# A minibinder for the molybdopterin synthase catalytic subunit

The binder covered a surface of bacterial molybdopterin synthase catalytic subunit where two helical stretches met neighboring strands and loops. Methionine, leucine, proline and aromatic side chains lay there among charged residues and exposed backbone. The binder itself had 65 residues in three helices. All structures and binding effects described here were computed, and none was measured.

Target sequence: MFEIVNQKINTDAVIESVATPEAGAISTFIGVTRNFTGDLDVDYLNYEAYDDMAIKMMQKIGDMALEKYDIRKISIVHRIGKVKIKEASVVIAVSSSHRKPAIEACHYAIDTLKELVPIWKKEFLASGEQKWIANRSEVH

Starting binder: NRKEIELKIKELIEKLKEASGGKIDEDEAKRMFKMYVERLEAIEDEERFANTAKQIISGLKEELQ

Folding the sequences together gives this model.
Amino acid sequence: MFEIVNQKINTDAVIESVATPEAGAISTFIGVTRNFTGDLDVDYLNYEAYDDMAIKMMQKIGDMALEKYDIRKISIVHRIGKVKIKEASVVIAVSSSHRKPAIEACHYAIDTLKELVPIWKKEFLASGEQKWIANRSEVH
Amino acid sequence: NRKEIELKIKELIEKLKEASGGKIDEDEAKRMFKMYVERLEAIEDEERFANTAKQIISGLKEELQ
């Protein structure tokens, strides 16, 4: 499952999409909206994407994860449009026989998504100010 | 070098805007370019930079086909 959605992500459906009888582990990443960025109070976010390319790139990330890690399934769903505080913007689920490959592939997938996928966001601050933010890889 | 790679990405995004039939406007093209430049410039390791840039360029080229 590799999707761009314009409404609340069904997290349970994403997790179920990677469940198989052979998988003993599922790892999940949920990116949620915080009420701050640096010293600034955030009211909500608005995500934009180039949808066709974003879906193809998320699918490519899934293919690379399957090649690199001993996992069974991976799903990536990203939300566009308005995302409120505490709501999810992205859900990744990865299943594998054992926990370590699932956790590592999930980490790989979110980092790679933030590098490659044409999704960006605008922060709407509590002050009423607005600014565009690129998604970035976080250094670990 | 990094500047040559960034210019190539700019070129491909401009071509994508032109081919989009209005789906991508000038402001969206600028945001997409700025986004990719900021992501790439955050990568210190040259091998990681090159691999990431190659994948971005490949994705842009596939959209142009």

Every edit was made in the binder. Each mutant was built from and compared with the current lead, initially the starting design.

## E38A/R48K/Q55Y

Binder E38, in helix 2, rested against target A134. In helix 3, R48 formed a salt bridge with target E115, and Q55 lay against target L116. Against the target, the E38A/R48K/Q55Y mutant was predicted to perform better than the current lead, and it took over that role.

Binder K48 kept the salt bridge, A38 only grazed the target, and Y55 reached both target M64 and L116. An aromatic ring plausibly suited this nonpolar pair better than an amide, although no edit was tested alone.

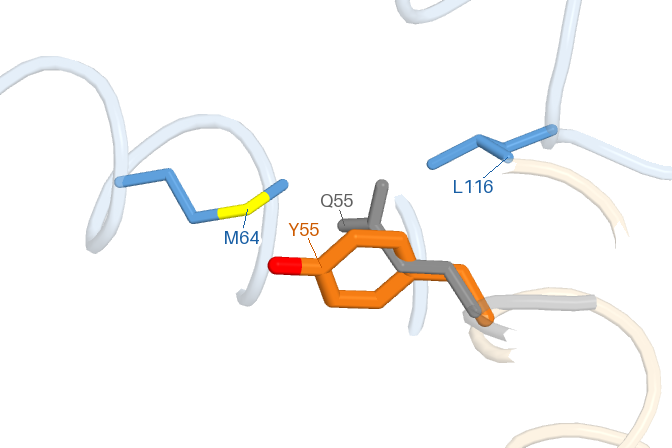
Q55Y beside target M64 and L116, with the old side chain gray, the new one orange and target residues blue. The close-ups each come from a single predicted structure, whose polar contacts are dashed; the text follows the consensus of the predictions, so the two can differ.

## M35Q/R39K/I56T

Binder M35 lay against target P118 and W120, while I56 brushed target M53, E115 and L116. Binder R39 hydrogen-bonded to the backbone of target K114, E115, V117 and I119. M35Q/R39K/I56T greatly weakened predicted binding and was discarded.

The mutant could not be placed reliably on the target. Lysine preserves charge but lacks arginine's broad array of hydrogen-bond donors, and the other edits made nonpolar positions polar. Any of these could have contributed.

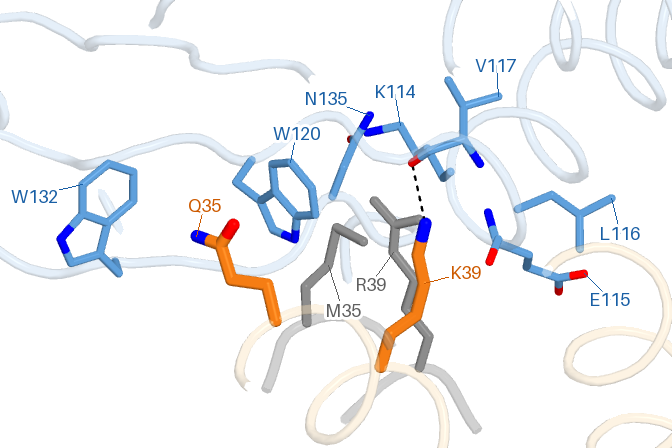
R39K and M35Q with target K114 through V117, W120, W132 and N135.

## Y55M/L60E

Binder Y55 covered target M64 and L116, and L60 met target M53. As for the effect of Y55M/L60E, it hurt predicted binding severely, and the current lead stayed.

No dependable pose emerged. A carboxylate in place of leucine was probably a poor partner for methionine, though losing the tyrosine ring may also have mattered.

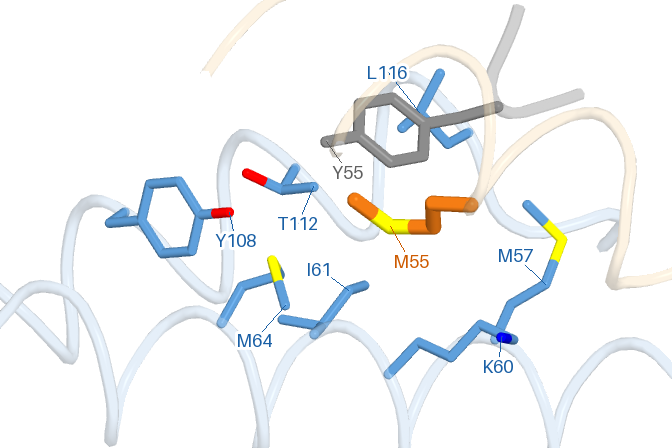
Y55M amid target residues including M57, M64 and L116.

## L16V

Binder L16, in helix 1, leaned against target Y50. The predicted effect of L16V was favorable for binding, and this mutant became the current lead.

The smaller valine still touched target Y50. Elsewhere, binder E63 gained a hydrogen bond to that tyrosine, and binder M32 lost contact with target M53. The shorter side chain may have let the surroundings settle differently, but these shifts did not clearly explain the gain.

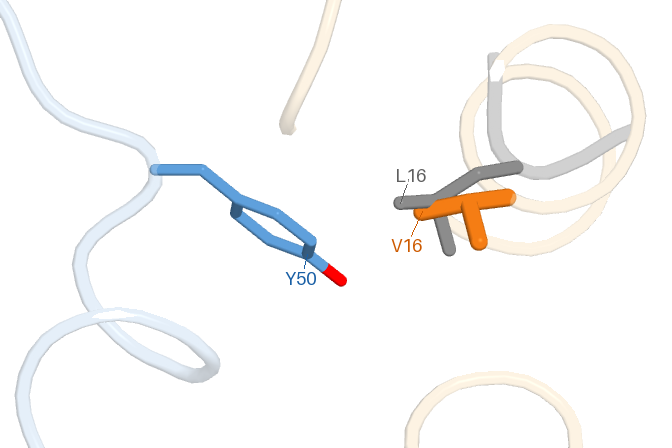
L16V next to target Y50.

## Y36S/R39W

Binder Y36 hydrogen-bonded to the backbone of target L116 and lay against target L116 and P118. One helical turn away, binder R39 held the same stretch of backbone. With Y36S/R39W on the binder, predicted binding fell far below the current lead, and the edits were dropped.

The binding mode became uncertain. Serine was probably too short to replace tyrosine, and tryptophan offered only one side-chain donor where arginine had offered several.

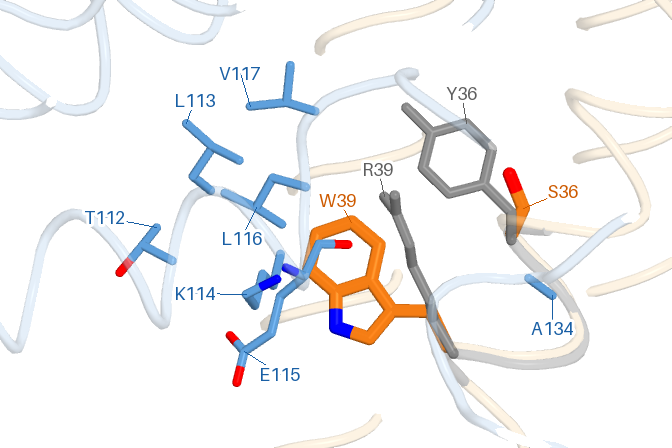
R39W and Y36S, superimposed on the earlier pose, with target T112 through V117 and A134.

## I24L/T52V

Binder I24, in a loop, touched target Y50, while T52 in helix 3 only skimmed target E115 and L116. The I24L/T52V mutant was predicted to perform better than the current lead, and both edits were kept.

Binder L24 stayed against target Y50, and V52 made fuller contact with target E115. Binder M32 regained target M53, while binder E63 lost its hydrogen bond. Swapping threonine's hydroxyl for a methyl may have suited the aliphatic part of the glutamate, but the two edits were not separated.

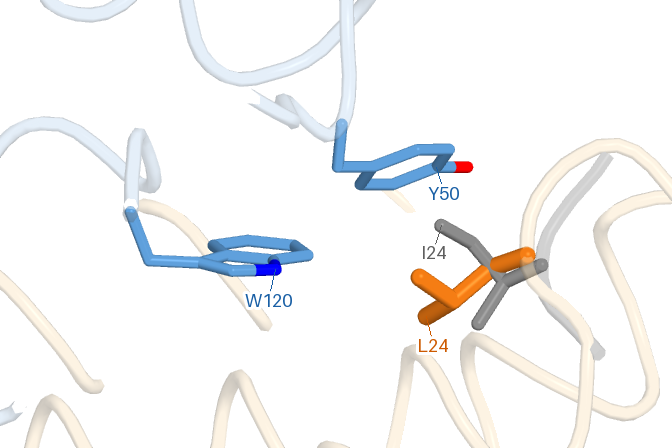
I24L with target Y50 and W120.

## E6L/N51R/E63Q

Binder E6 and N51 made no lasting contact with the target. Binder E63 touched target Y50 and M53 and formed a salt bridge with target K56, but sat near the like charge of target D52. E6L/N51R/E63Q had little effect on predicted binding and was not retained.

Binder L6 and R51 stayed clear of the interface, Q63 lay against target Y50, D52 and M53, and binder M32 lost a contact with target Y50. Removing the charge at position 63 ended both an attraction and a repulsion, which may have roughly canceled.

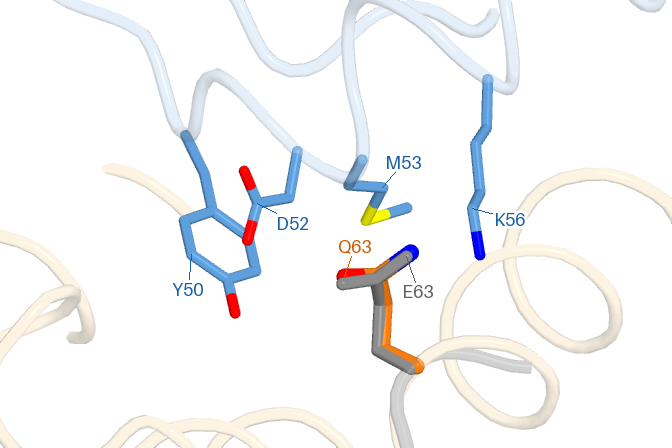
E63Q among target Y50, D52, M53 and K56.

## N51R

Binder N51, in helix 3, had no regular partner on the target. Taken alone, N51R left predicted binding about the same, and the current lead was unchanged.

The arginine found no partner either. The hydrogen bond from binder E63 to target Y50 reappeared without a clear benefit, suggesting that it counted for little by itself.

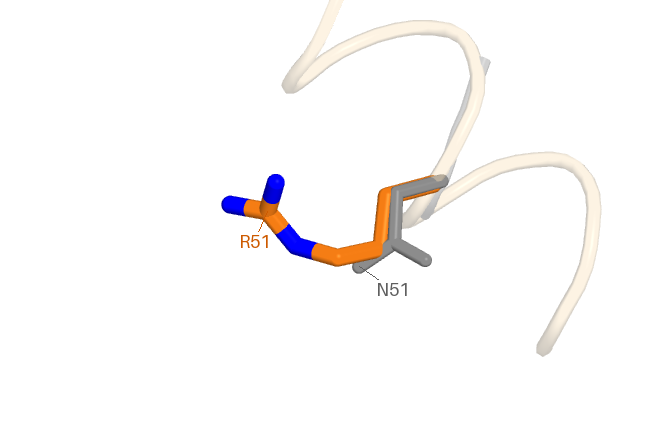
N51R, with no target residue near enough to draw.

## E46D/E47K

Binder E46 and E47 lay early in helix 3, outside the interface. The predicted effect of E46D/E47K was neutral for binding, and neither edit was adopted.

Both replacements remained out of contact, which probably explained why even a charge reversal was tolerated.

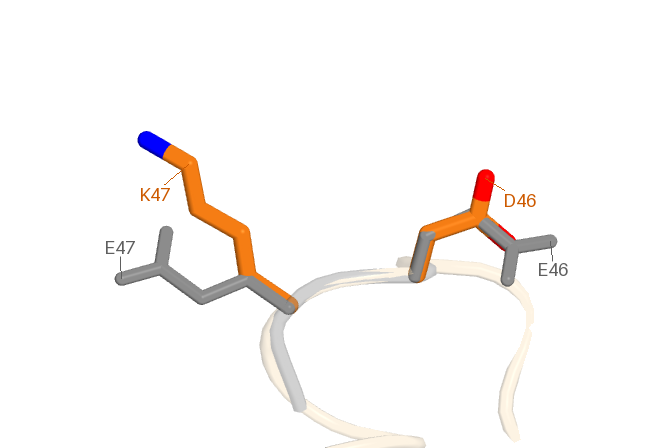
E46D and E47K, with no target residue close enough to show.

## A38E/L60E/E63I

Binder A38 now rested on target A134, L60 met target M53, and E63 sat among target Y50, D52, M53 and K56. With A38E/L60E/E63I, predicted binding was sharply down from the current lead, and the mutant was set aside.

No well-defined complex was obtained. Glutamate at binder position 38 had been compatible with the starting pose, whereas L60E had now appeared in two large losses. That made L60E a likely cause, without clearing E63I.

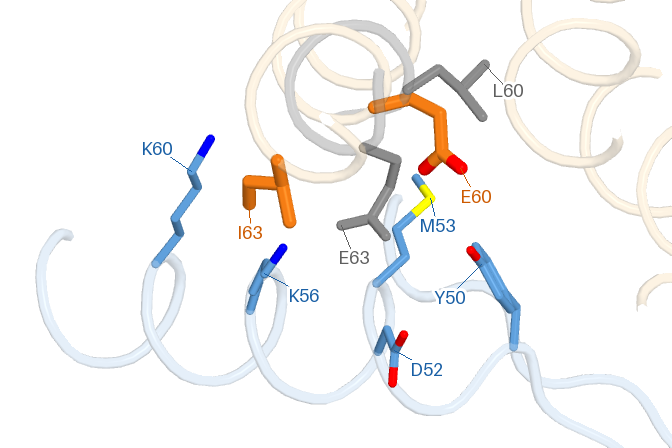
E63I and L60E, overlaid on the earlier pose, with target Y50, D52, M53, K56 and K60.

## Y36I

Binder Y36 supplied a hydrogen bond to the backbone of target L116 and a ring against target L116 and P118. The Y36I mutant was predicted to perform far worse than the current lead, so tyrosine stayed.

Isoleucine made no persistent target contact, and binder A38 lost its hold on target A134. This single edit showed that nonpolar character alone was insufficient in the model. The position probably needed tyrosine's reach, its hydroxyl, or both.

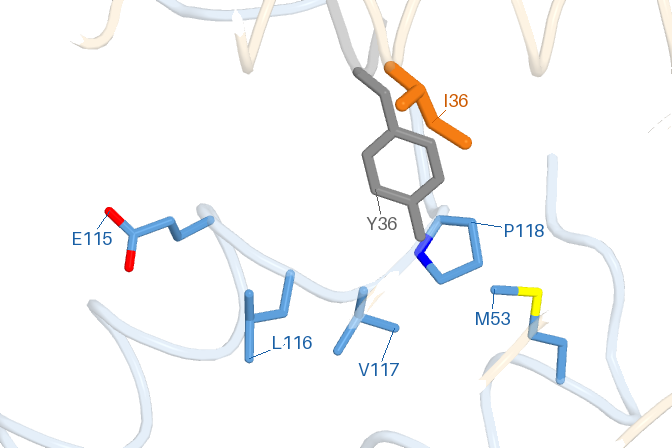
Y36I with target M53 and E115 through P118.

## G59A/L60Y/E63F

Binder G59 lightly touched target M53 and M57. Binder L60 and E63 both met target M53, with E63 also reaching target Y50 and bridging to target K56. G59A/L60Y/E63F weakened predicted binding markedly and was rejected.

Binder A59 contacted target M57, Y60 met target M53, and F63 spread over target Y50, D52, M53 and K56. Binder I56 gained contact with target L116, but the salt bridge was gone and binder M32 lost target Y50 and M53. The added bulk may have displaced a better fit, despite making new contacts.

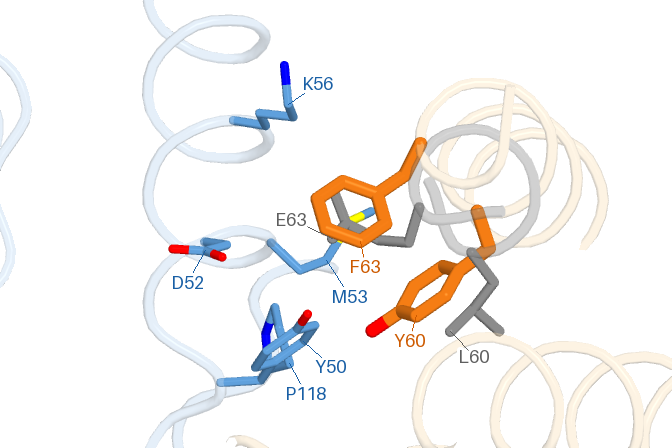
E63F and L60Y with target Y50, D52, M53, K56 and P118.

## R39D/I56E/E62Q

Binder R39 bonded to the backbone of target K114, V117 and I119. Binder I56 skirted target M53, E115 and L116, and E62 formed a salt bridge with target K60. Together, R39D/I56E/E62Q hurt predicted binding badly, and none was carried forward.

The mutant had no trustworthy pose. Aspartate could not donate hydrogen bonds to backbone carbonyls as arginine did. Adding a charge beside nonpolar residues and removing the salt bridge may have compounded the loss.

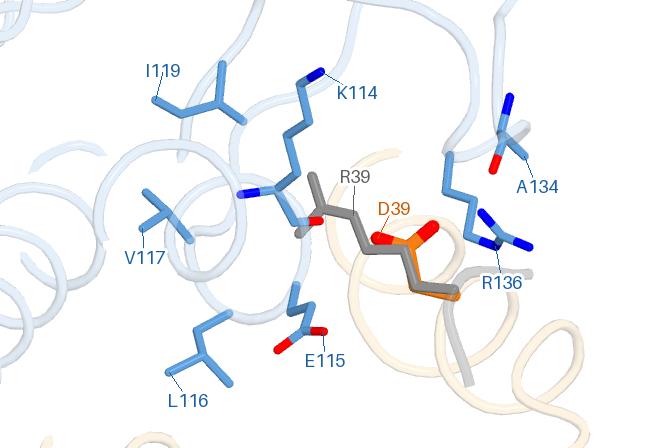
R39D, placed on the earlier pose, with target residues including K114, V117 and I119.

## A42V/L60A/E62K

Binder A42 had no consistent target contact, L60 lay against target M53, and E62 paired with target K60. The predicted effect of A42V/L60A/E62K was strongly unfavorable for binding, and the current lead stood.

The complex could not be modelled with confidence. Alanine probably left a gap beside target M53, while the new lysine would have faced a like charge. Their separate costs remained unknown.

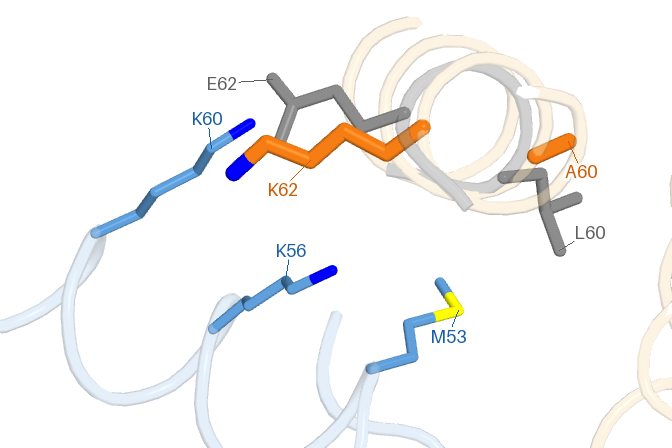
E62K and L60A, mapped onto the earlier pose, with target M53, K56 and K60.

## E18R

Binder E18, in helix 1, did not engage the target. With E18R on the binder, predicted binding was essentially flat, and the mutant was not kept.

The arginine also stayed off the interface. Contact between binder A38 and target A134 disappeared at no evident cost, suggesting that it was peripheral.

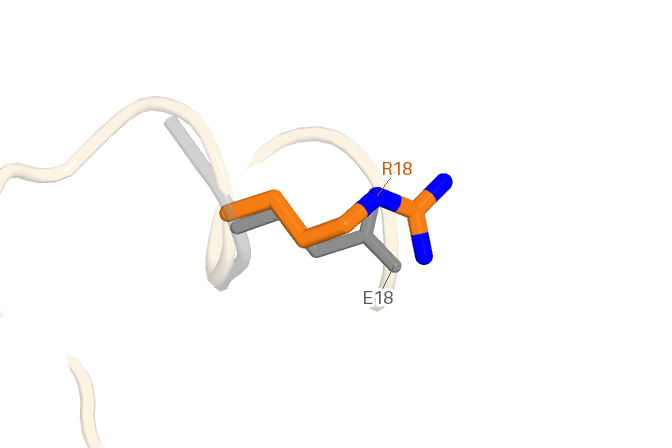
E18R, with no target residue within drawing range.

## K17S/E18R/E28A

Binder K17 and E18 lay away from the contact surface, while E28 in helix 2 sat close to the like charge of target E48. The K17S/E18R/E28A mutant was predicted to perform better than the current lead and replaced it.

Binder S17 and R18 made no stable contacts, A28 just grazed target W120, and binder E63 again hydrogen-bonded to target Y50. Since E18R alone had been neutral, relief of repulsion by E28A was the likeliest explanation, although it was not isolated from the other edits.

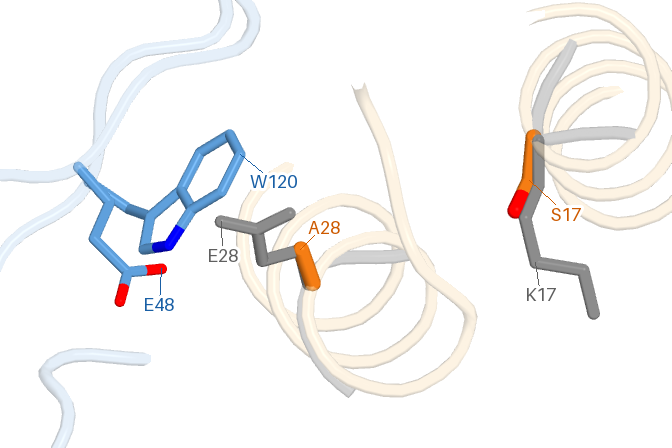
E28A and K17S, with target E48 and W120.

## The resulting design

The last mutant was the best overall, carrying L16V/K17S/E18R/I24L/E28A/E38A/R48K/T52V/Q55Y. Its predicted binding was far better than that of the starting design, and its interface was modelled with confidence.

Final binder: NRKEIELKIKELIEKVSRASGGKLDEDAAKRMFKMYVARLEAIEDEEKFANVAKYIISGLKEELQ

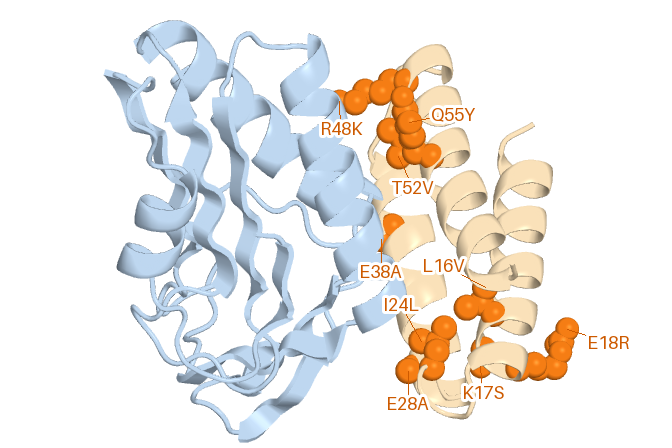
The final complex, with the target pale blue, the binder pale orange and side chains that differ from the start as orange spheres.

## What the predictions favored

Helix 2 of the binder carried the center of the interface. The predictions favored Y36 and R39 as hydrogen-bond donors to the target backbone between K114 and I119. The evidence for Y36 came from a single edit, whereas R39 was only ever replaced alongside other residues. Binder M32 and M35 covered target P118 and W120, and binder R31 paired with target E48, though M32 and R31 were never varied.

Around this center, the favored designs placed aliphatic binder residues V16 and L24 against target Y50, and an aromatic Y55 over target M64 and L116. They kept binder L60 against target M53, since every mutant with a smaller, larger or charged replacement fared far worse, always with other edits present. Binder V52 and K48 gave target E115 a nonpolar neighbor and a countercharge, and binder position 63 tolerated glutamate or glutamine.

The predictions argued against an acid at binder position 28 near target E48, polar or charged replacements in the nonpolar contacts, and extra bulk at the end of helix 3. Edits confined to positions outside the interface made little predicted difference.